Side-chain replacements in a minibinder against RlpA

The target was RlpA from Candidatus Cloacimonadota, a probable endolytic peptidoglycan transglycosylase. The sequence used may represent a single domain of the protein.

Target sequence: MDSQHNSEPPERMVASYYGGRFHGRKTASGERFDKNALTCAHRSLPFDTILIVTNPKNGKSVTVRVNDRGPFTRGRDVDLSYAAAKEIDMLRAGVIPVDVVVVEPLTEMPSEITLEDTASDSSITIR

Its binding site was made largely of loops, with some strand and helix, and mixed aromatic side chains with charged ones. A 65-residue minibinder was modelled against it.

Starting binder sequence: QTEFEKKLKKFLRMIKKNEKDYAKAAIFLAKNGLDIDELLKYAKTEEDKEAIRKFAKEHDPAYYQ

The two are predicted to dock like this:
């Protein structure tokens, strides 16, 4: 699946997922973790950021919303909810590489390039 | 004392006071770029290490996997 139309190229991350015992725990965003919701934890992405997470082995994708912080273990990049992990068939493996696309808001600002190209001092010819 | 040691002490205070501060402790780790593995490496006492392990088992799913 070509994700170039949505935002940046996909980034390879290492995913794990929440076990069921976390259900009902307060997440870093203040929401309660719901194992049946399509959510994830990330160390730094703003809460409510939308990610498309693809399992490269089978090509399955799931869309999740960031509502928690973590993982805090070296070599892990994103923790999916149980439901999200199930949708991409990763429950058996437990920890897999994934391709992640951050979905940009529809009203994405122009790149910085367009704001720096002032026409310069074409008016310098003033006598 | 180093800037890391100050952060470790603050994190330990957060997780030892009561469990309802664990969400704030997670935010603190994220803001400061801290990993559980590094915290365990530099914690000085078994009491501190056990507090960190309890936090990880309860509030960082990747640790337990």
């Amino acid at each position: 699946m070509d994700s170039q139309h949505n935002s940046e190229p996909p980034e390879r991350m290492v995913a794990s997922y929440y076990g069921g015992r976390f259900h009902g725990r307060k997440t870093a965003s203040g929401e309660r973790f719901d194992k049946n919701a399509l959510t994830c934890a990330h160390r730094s992405l703003p809460f409510d950021t939308i990610l498309i997470v693809t399992n490269p082995k089978n090509g399955k994708s799931v869309t999740v919303r960031v509502n928690d912080r973590g993982p805090f273990t070296r070599g892990r990049d994103v923790d999916l909810s149980y439901a999200a992990a199930k949708e991409i068939d990763m429950l058996r493996a437990g920890v897999i590489p994934v391709d992640v696309v951050v979905v940009e808001p529809l009203t994405e600002m122009p790149s910085e390039i367009t704001l720096e190209d002032t026409a310069s001092d074409s008016s310098i010819t003033i006598r | 004392q180093t800037e890391f040691e100050k952060k470790l002490k603050k994190f330990l205070r957060m997780i030892k006071k009561n469990e309802k501060d664990y969400a704030k402790a997670a935010i603190f780790l994220a803001k400061n770029g801290l990993d559980i593995d590094e915290l365990l490496k530099y914690a000085k006492t078994e009491e501190d290490k056990e507090a960190i392990r309890k936090f990880a088992k309860e509030h960082d799913p990747a640790y337990y996997q």

In the starting complex, binder residues Ala26, Leu29, Ala30, Ile36 and Asp60 gathered around target Phe72. Binder Asp35 and Glu58 formed salt bridges with target Arg43 and Arg25, respectively, and a loop near the binder's C-terminus lay against target Tyr18, Phe22 and Arg76.

Every structure and binding outcome here came from computation, and none from experiment. Each candidate carried one or more replacements in the binder and was compared with the parent, meaning the best design up to that point.

1. The predicted outcome of p.Leu29Phe was a much less stable complex. In the parent, Leu29 on the binder's second helix rested against target Phe72, whereas the candidate could not be placed on the target with confidence. Two aromatic rings can pair well, but phenylalanine is larger and flatter than leucine and may not have fitted the space. The parent was kept.

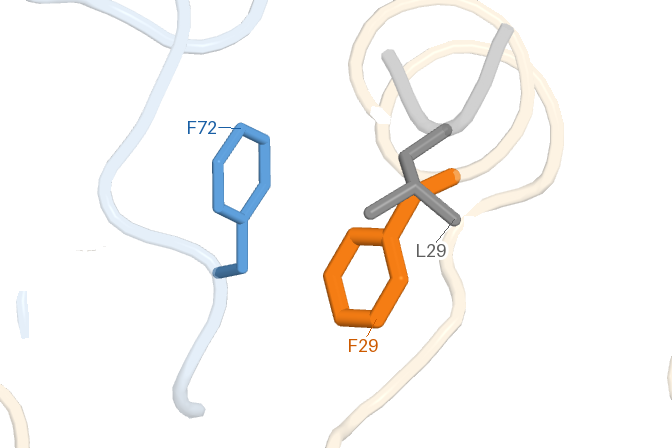
The p.Leu29Phe replacement beside target Phe72, with the old side chain in gray, the new one in orange and target residues in blue. The close-ups each come from a single predicted structure, whose polar contacts are dashed; the description keeps to bonds found in a majority of the models.

2. Given p.Pro61Leu, the binder was expected to bind worse. Pro61, in the binder's C-terminal loop, had packed against target Tyr18 and Phe22, and with leucine no reliable binding mode emerged. Proline both restrains the backbone and offers a compact surface to aromatic rings, and either property may have been missed. The replacement was discarded.

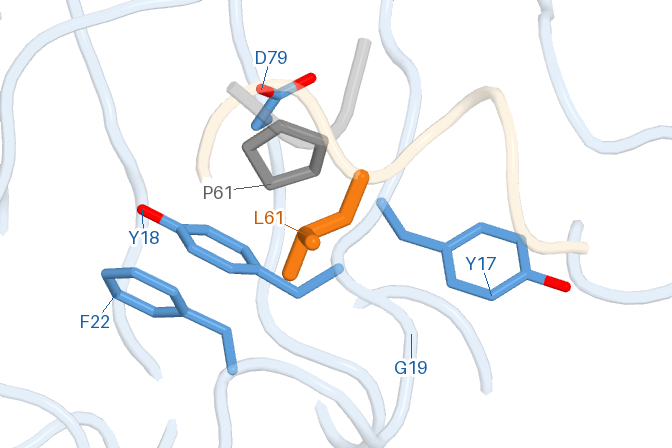
The p.Pro61Leu replacement with target Tyr17, Tyr18, Phe22 and Asp79.

3. Basically, p.Asp60Tyr pushed predicted binding downward. Binder Asp60, in the same loop, had touched target Pro71 and Phe72 and hydrogen-bonded to the Phe72 backbone. It also sat near target Asp79, a potentially repulsive pairing. Tyrosine removed that charge, but left the complex's arrangement uncertain, perhaps because the ring needed more room than was available. Aspartate stayed.

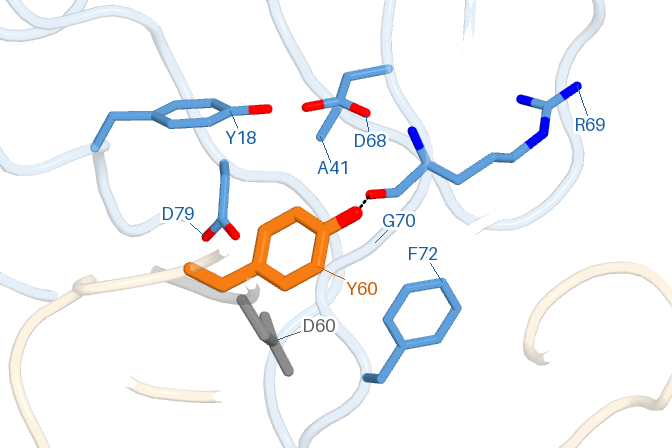
The p.Asp60Tyr replacement among target residues including Tyr18, Asp68, Phe72 and Asp79.

4. The p.Lys57Met mutant was predicted to bind about as well as the parent. Lys57, on the binder's fourth helix, only grazed target Arg21 and Phe22, and methionine did the same. Exchanging one long, flexible side chain for an uncharged one apparently mattered little at this edge of the interface. The parent remained in place.

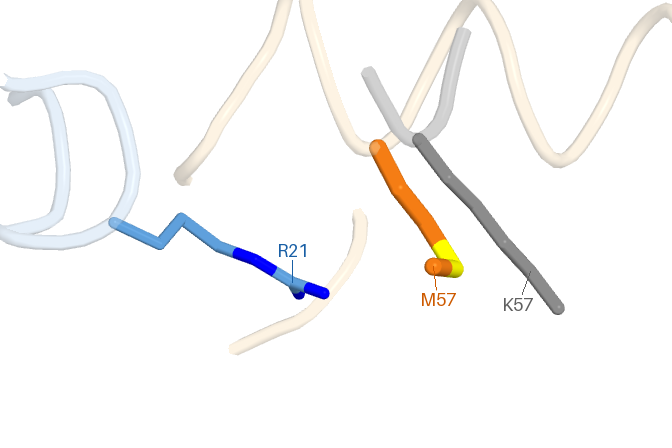
The p.Lys57Met replacement near target Arg21.

5. The computed outcome of p.Tyr63Phe was an essentially unchanged complex. Tyr63, in the binder's C-terminal loop, had brushed target Thr73, and phenylalanine made similarly faint contact with Thr73 and Arg76. The hydroxyl seemed to contribute little in this parent, and the replacement was not carried forward.

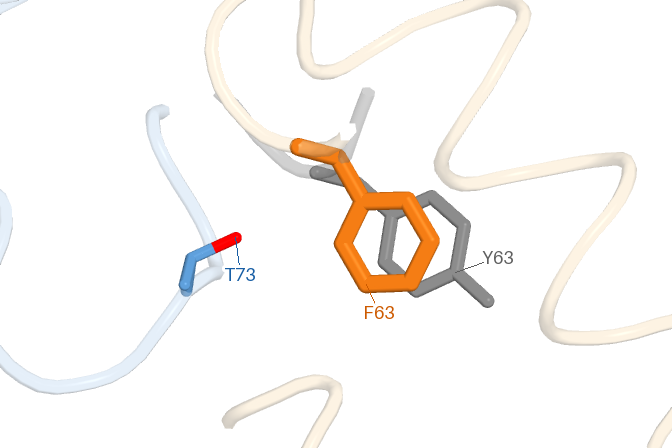
The p.Tyr63Phe replacement near target Thr73.

6. With p.His59Tyr, the binder was expected to bind far better. His59, at the end of the binder's fourth helix, had made only glancing contact with target Phe22. Tyrosine hydrogen-bonded to target Asp68 and the backbone of target Ala28, and laid its ring against target Phe72. Binder Pro61 also gained contact with target Asp79. The longer side chain probably succeeded by reaching polar partners with its hydroxyl while covering nonpolar surface with its ring. This candidate became the parent.

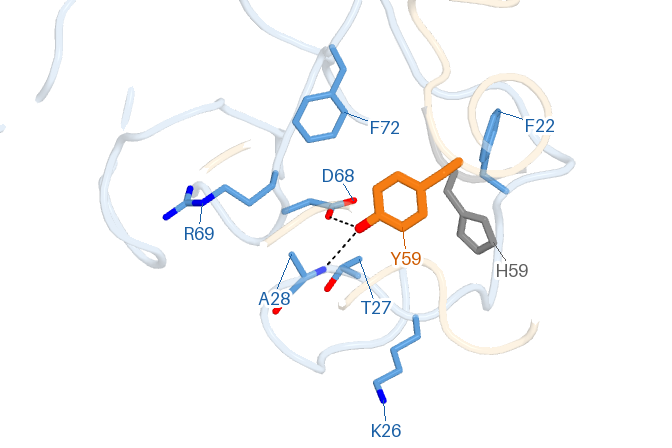
The p.His59Tyr replacement with target residues including Phe22, Ala28, Asp68 and Phe72.

7. In the model, p.Asp60Phe drove binding sharply downward. In the new parent, binder Asp60 lay against target Pro71 and Phe72 and hydrogen-bonded to the Thr73 side chain and the backbones of Phe72 and Thr73. The candidate had no dependable docking arrangement. Phenylalanine's side chain could supply no such hydrogen bonds and, like tyrosine, was probably too bulky. It was not adopted.

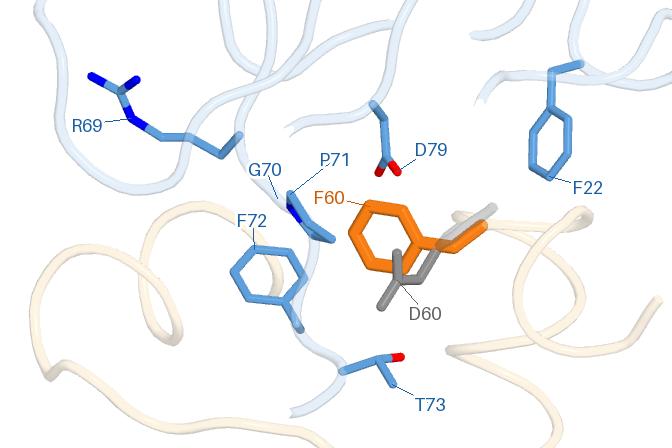
The p.Asp60Phe variant laid onto the earlier design's pose, with target residues including Pro71, Phe72, Thr73 and Asp79.

8. The p.Tyr63Phe mutant, now made in the Tyr59 background, was predicted to bind less avidly than the parent. Binder residue 63 went from skimming target Thr73 to hydrogen-bonding with it through its own backbone, and binder Asp35 gained contact with target Phe72. These gains did not explain the decline. The replacement had been neutral earlier, a reminder that a result need not transfer between parents. Tyr63 was retained.

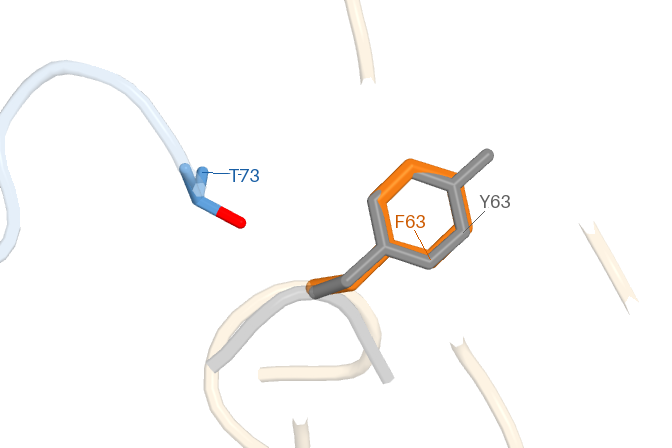
The p.Tyr63Phe replacement in the Tyr59 background, beside target Thr73.

9. The predicted outcome of p.Ile27Tyr was a strongly destabilized complex. Ile27, on the binder's second helix, had sat against target Ala28, while tyrosine met target Phe47 instead. The new aromatic contact was apparently poor compensation for the close fit of a branched side chain against a small one. The parent was unchanged.

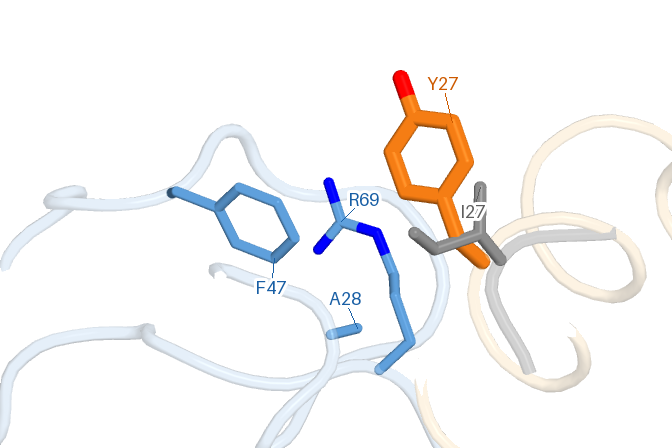
The p.Ile27Tyr replacement with target Ala28, Phe47 and Arg69.

10. Given p.Lys20Met, p.Lys57Glu and p.Tyr64Phe together, the binder was expected to bind worse. Binder loop positions 20 and 64 had no lasting contact with the target before or after. The backbone of binder Lys57 had hydrogen-bonded to target Arg21, whereas glutamate merely grazed Arg21 and Phe22, forming no salt bridge despite its complementary charge. That lost bond may have contributed, but the effects of the replacements could not be separated. All were dropped.

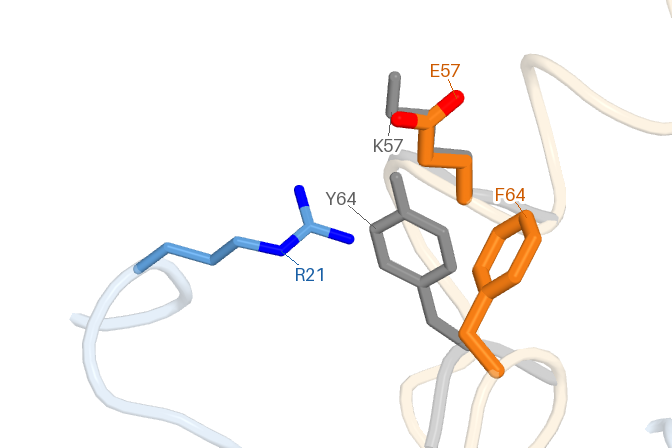
The p.Lys57Glu and p.Tyr64Phe replacements, with target Arg21.

11. Basically, p.Ala62His pushed predicted binding far downward. Histidine kept the contact that alanine, in the binder's C-terminal loop, had made with target Arg76. Nearby, however, binder Asp60 lost its packing against target Pro71 and Phe72 and its hydrogen bond to the Phe72 backbone. The larger side chain probably displaced the loop, so that the cost appeared at another residue. Alanine was kept.

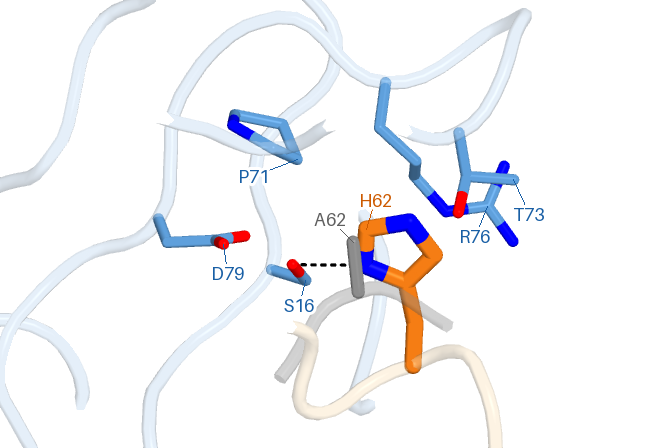
The p.Ala62His replacement with target residues including Pro71, Thr73, Arg76 and Asp79.

12. The p.Asp60Gln mutant was predicted to bind much less avidly than the parent. Of the contacts made by binder Asp60, glutamine preserved only the hydrogen bond to target Thr73. The binder shifted, and its Lys57, Tyr59 and Ala62 lost interactions with target Arg21, Phe72 and Arg76, respectively. With the tyrosine and phenylalanine results, this suggested that aspartate's short reach and hydrogen-bonding geometry outweighed any repulsion from target Asp79. The parent stood.

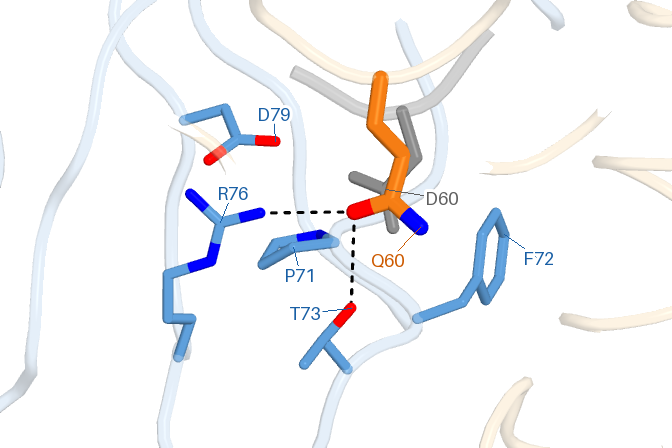
The p.Asp60Gln replacement with target Pro71, Phe72, Thr73, Arg76 and Asp79.

13. The computed outcome of combining p.Leu29Trp, p.Tyr59Asn and p.Ala62Trp was a far less stable complex. In the parent, binder Leu29 and Tyr59 contacted target Phe72, Tyr59 also bonded to target Ala28 and Asp68, and binder Ala62 met target Arg76. The candidate yielded no trustworthy placement. It enlarged positions where bigger side chains had already fared badly and shortened the far-reaching tyrosine, so any of the replacements could have been responsible. None was carried forward.

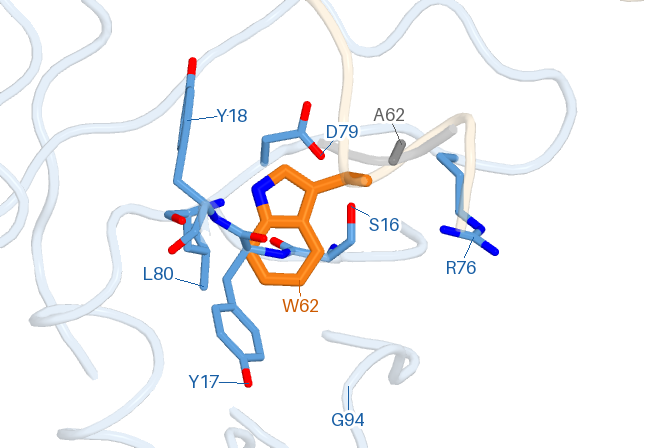
The p.Ala62Trp replacement in the variant laid onto the earlier design's pose, with target residues including Tyr17, Tyr18, Arg76 and Asp79.

14. Given p.Asp35Tyr, the binder was expected to bind better. Asp35, in the loop before the binder's third helix, had formed a salt bridge with target Arg43. Tyrosine hydrogen-bonded to that arginine and spread across target Arg43, Phe72, Thr73 and Arg74. Binder Glu38 gained packing and a salt bridge with Arg74, and binder Pro61 reached target Tyr17, although binder Tyr59 lost contact with Phe72. Arginines offer flat faces and hydrocarbon stems as well as charge, which may explain why a ring outperformed an acid. This candidate became the parent.

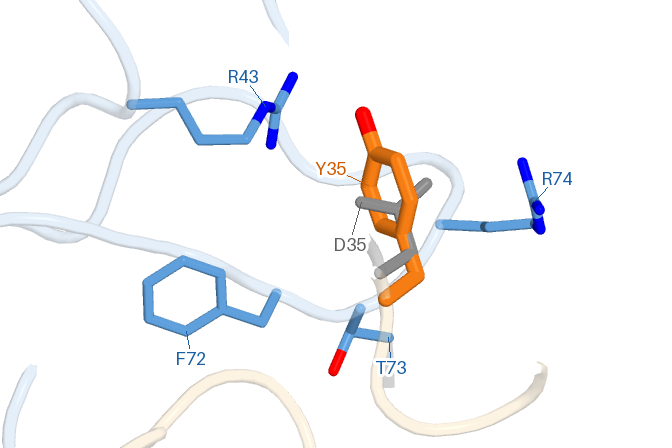
The p.Asp35Tyr replacement with target Arg43, Phe72, Thr73 and Arg74.

15. Together, p.Ala23Ser, p.Tyr35Phe and p.Lys57Arg pushed predicted binding upward. Serine on the binder's second helix, like alanine, lightly touched target Lys26, Thr27 and Ala28. Binder Phe35 kept the tyrosine's packing without its hydrogen bond to target Arg43, and binder Arg57 kept the backbone bond to target Arg21. Elsewhere, binder Ala30 gained contact with Arg43 and binder Tyr59 regained target Phe72, while binder Pro61 lost target Tyr17. No single replacement could be credited, though the hydroxyl at position 35 appeared dispensable. All three entered the new parent.

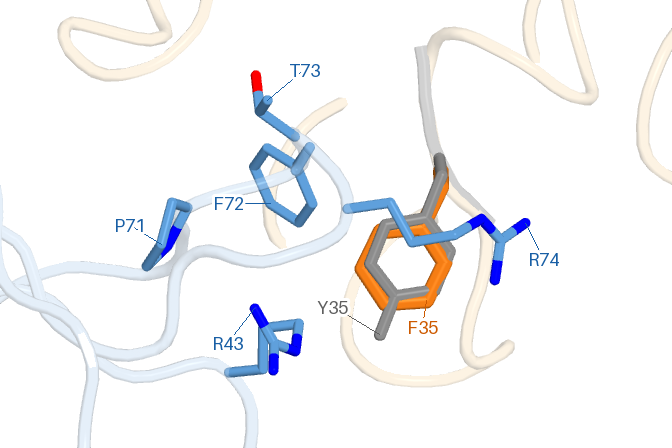
The p.Tyr35Phe replacement with target Arg43, Pro71, Phe72, Thr73 and Arg74.

16. The p.Phe35Asp mutant was predicted to bind less avidly than the parent. Restoring the binder's original aspartate gave salt bridges with target Arg43 and Arg74, and the backbone of binder Leu34 bonded to Arg43, but the ring's broad packing disappeared. Binder Asp60 and Tyr63 also each lost a hydrogen bond with target Thr73, as did binder Gln65 with target Tyr17. This reversal supported the inference that covering the patch was worth more than pairing its charges. Phe35 was kept.

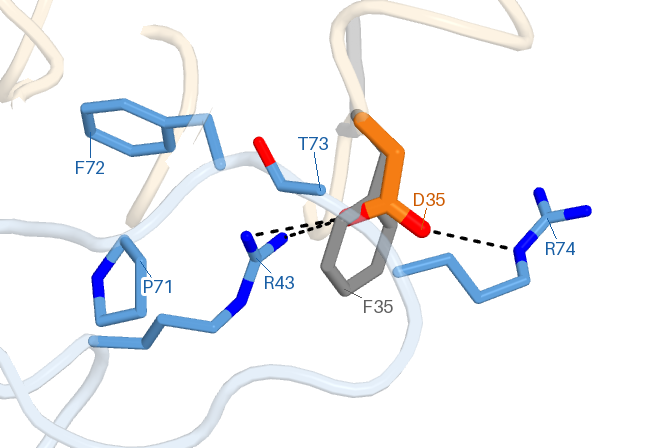
The p.Phe35Asp replacement with target Arg43, Pro71, Phe72, Thr73 and Arg74.

The best design overall was candidate 15, which differed from the start by p.Ala23Ser, p.Asp35Phe, p.Lys57Arg and p.His59Tyr. It was predicted to bind far better than the starting binder, and its interface was modelled with confidence.

Final binder sequence: QTEFEKKLKKFLRMIKKNEKDYSKAAIFLAKNGLFIDELLKYAKTEEDKEAIRKFAREYDPAYYQ

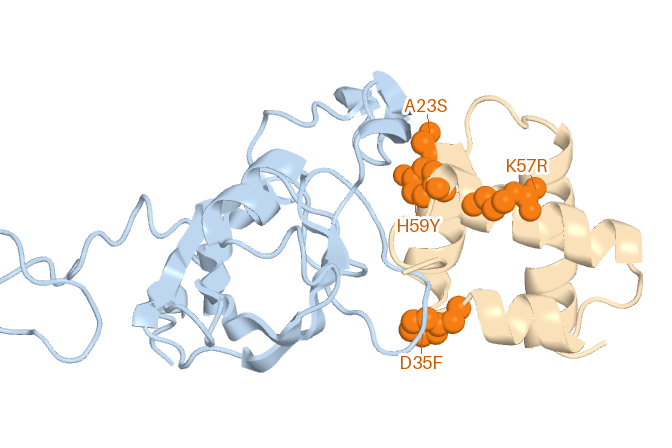
The whole final complex, with the target in pale blue, the binder in pale orange and the side chains that differ from the start as orange spheres.

For this target, the predictions favored a binder that enclosed target Phe72, using its Ala26, Leu29, Ala30, Phe35, Ile36, Phe55, Tyr59 and Asp60. Aromatic replacements helped at two binder positions. At 59, tyrosine reached target Ala28 and Asp68 with hydrogen bonds. At 35, phenylalanine or tyrosine covered the target patch from Arg43 to Arg74, while binder Asp37 and Glu38 supplied salt bridges to Arg74 in the final model.

Elsewhere, the predictions favored keeping the binder's compact side chains: aliphatic Ile27 and Leu29, the short, hydrogen-bonding Asp60, the rigid Pro61 and the small Ala62. They argued against adding bulk at those positions, removing the Tyr63 hydroxyl once Tyr59 was present, or trading the ring at 35 for an acid. Binder positions 23 and 57 were more peripheral, and serine and arginine there were supported only as part of a combination.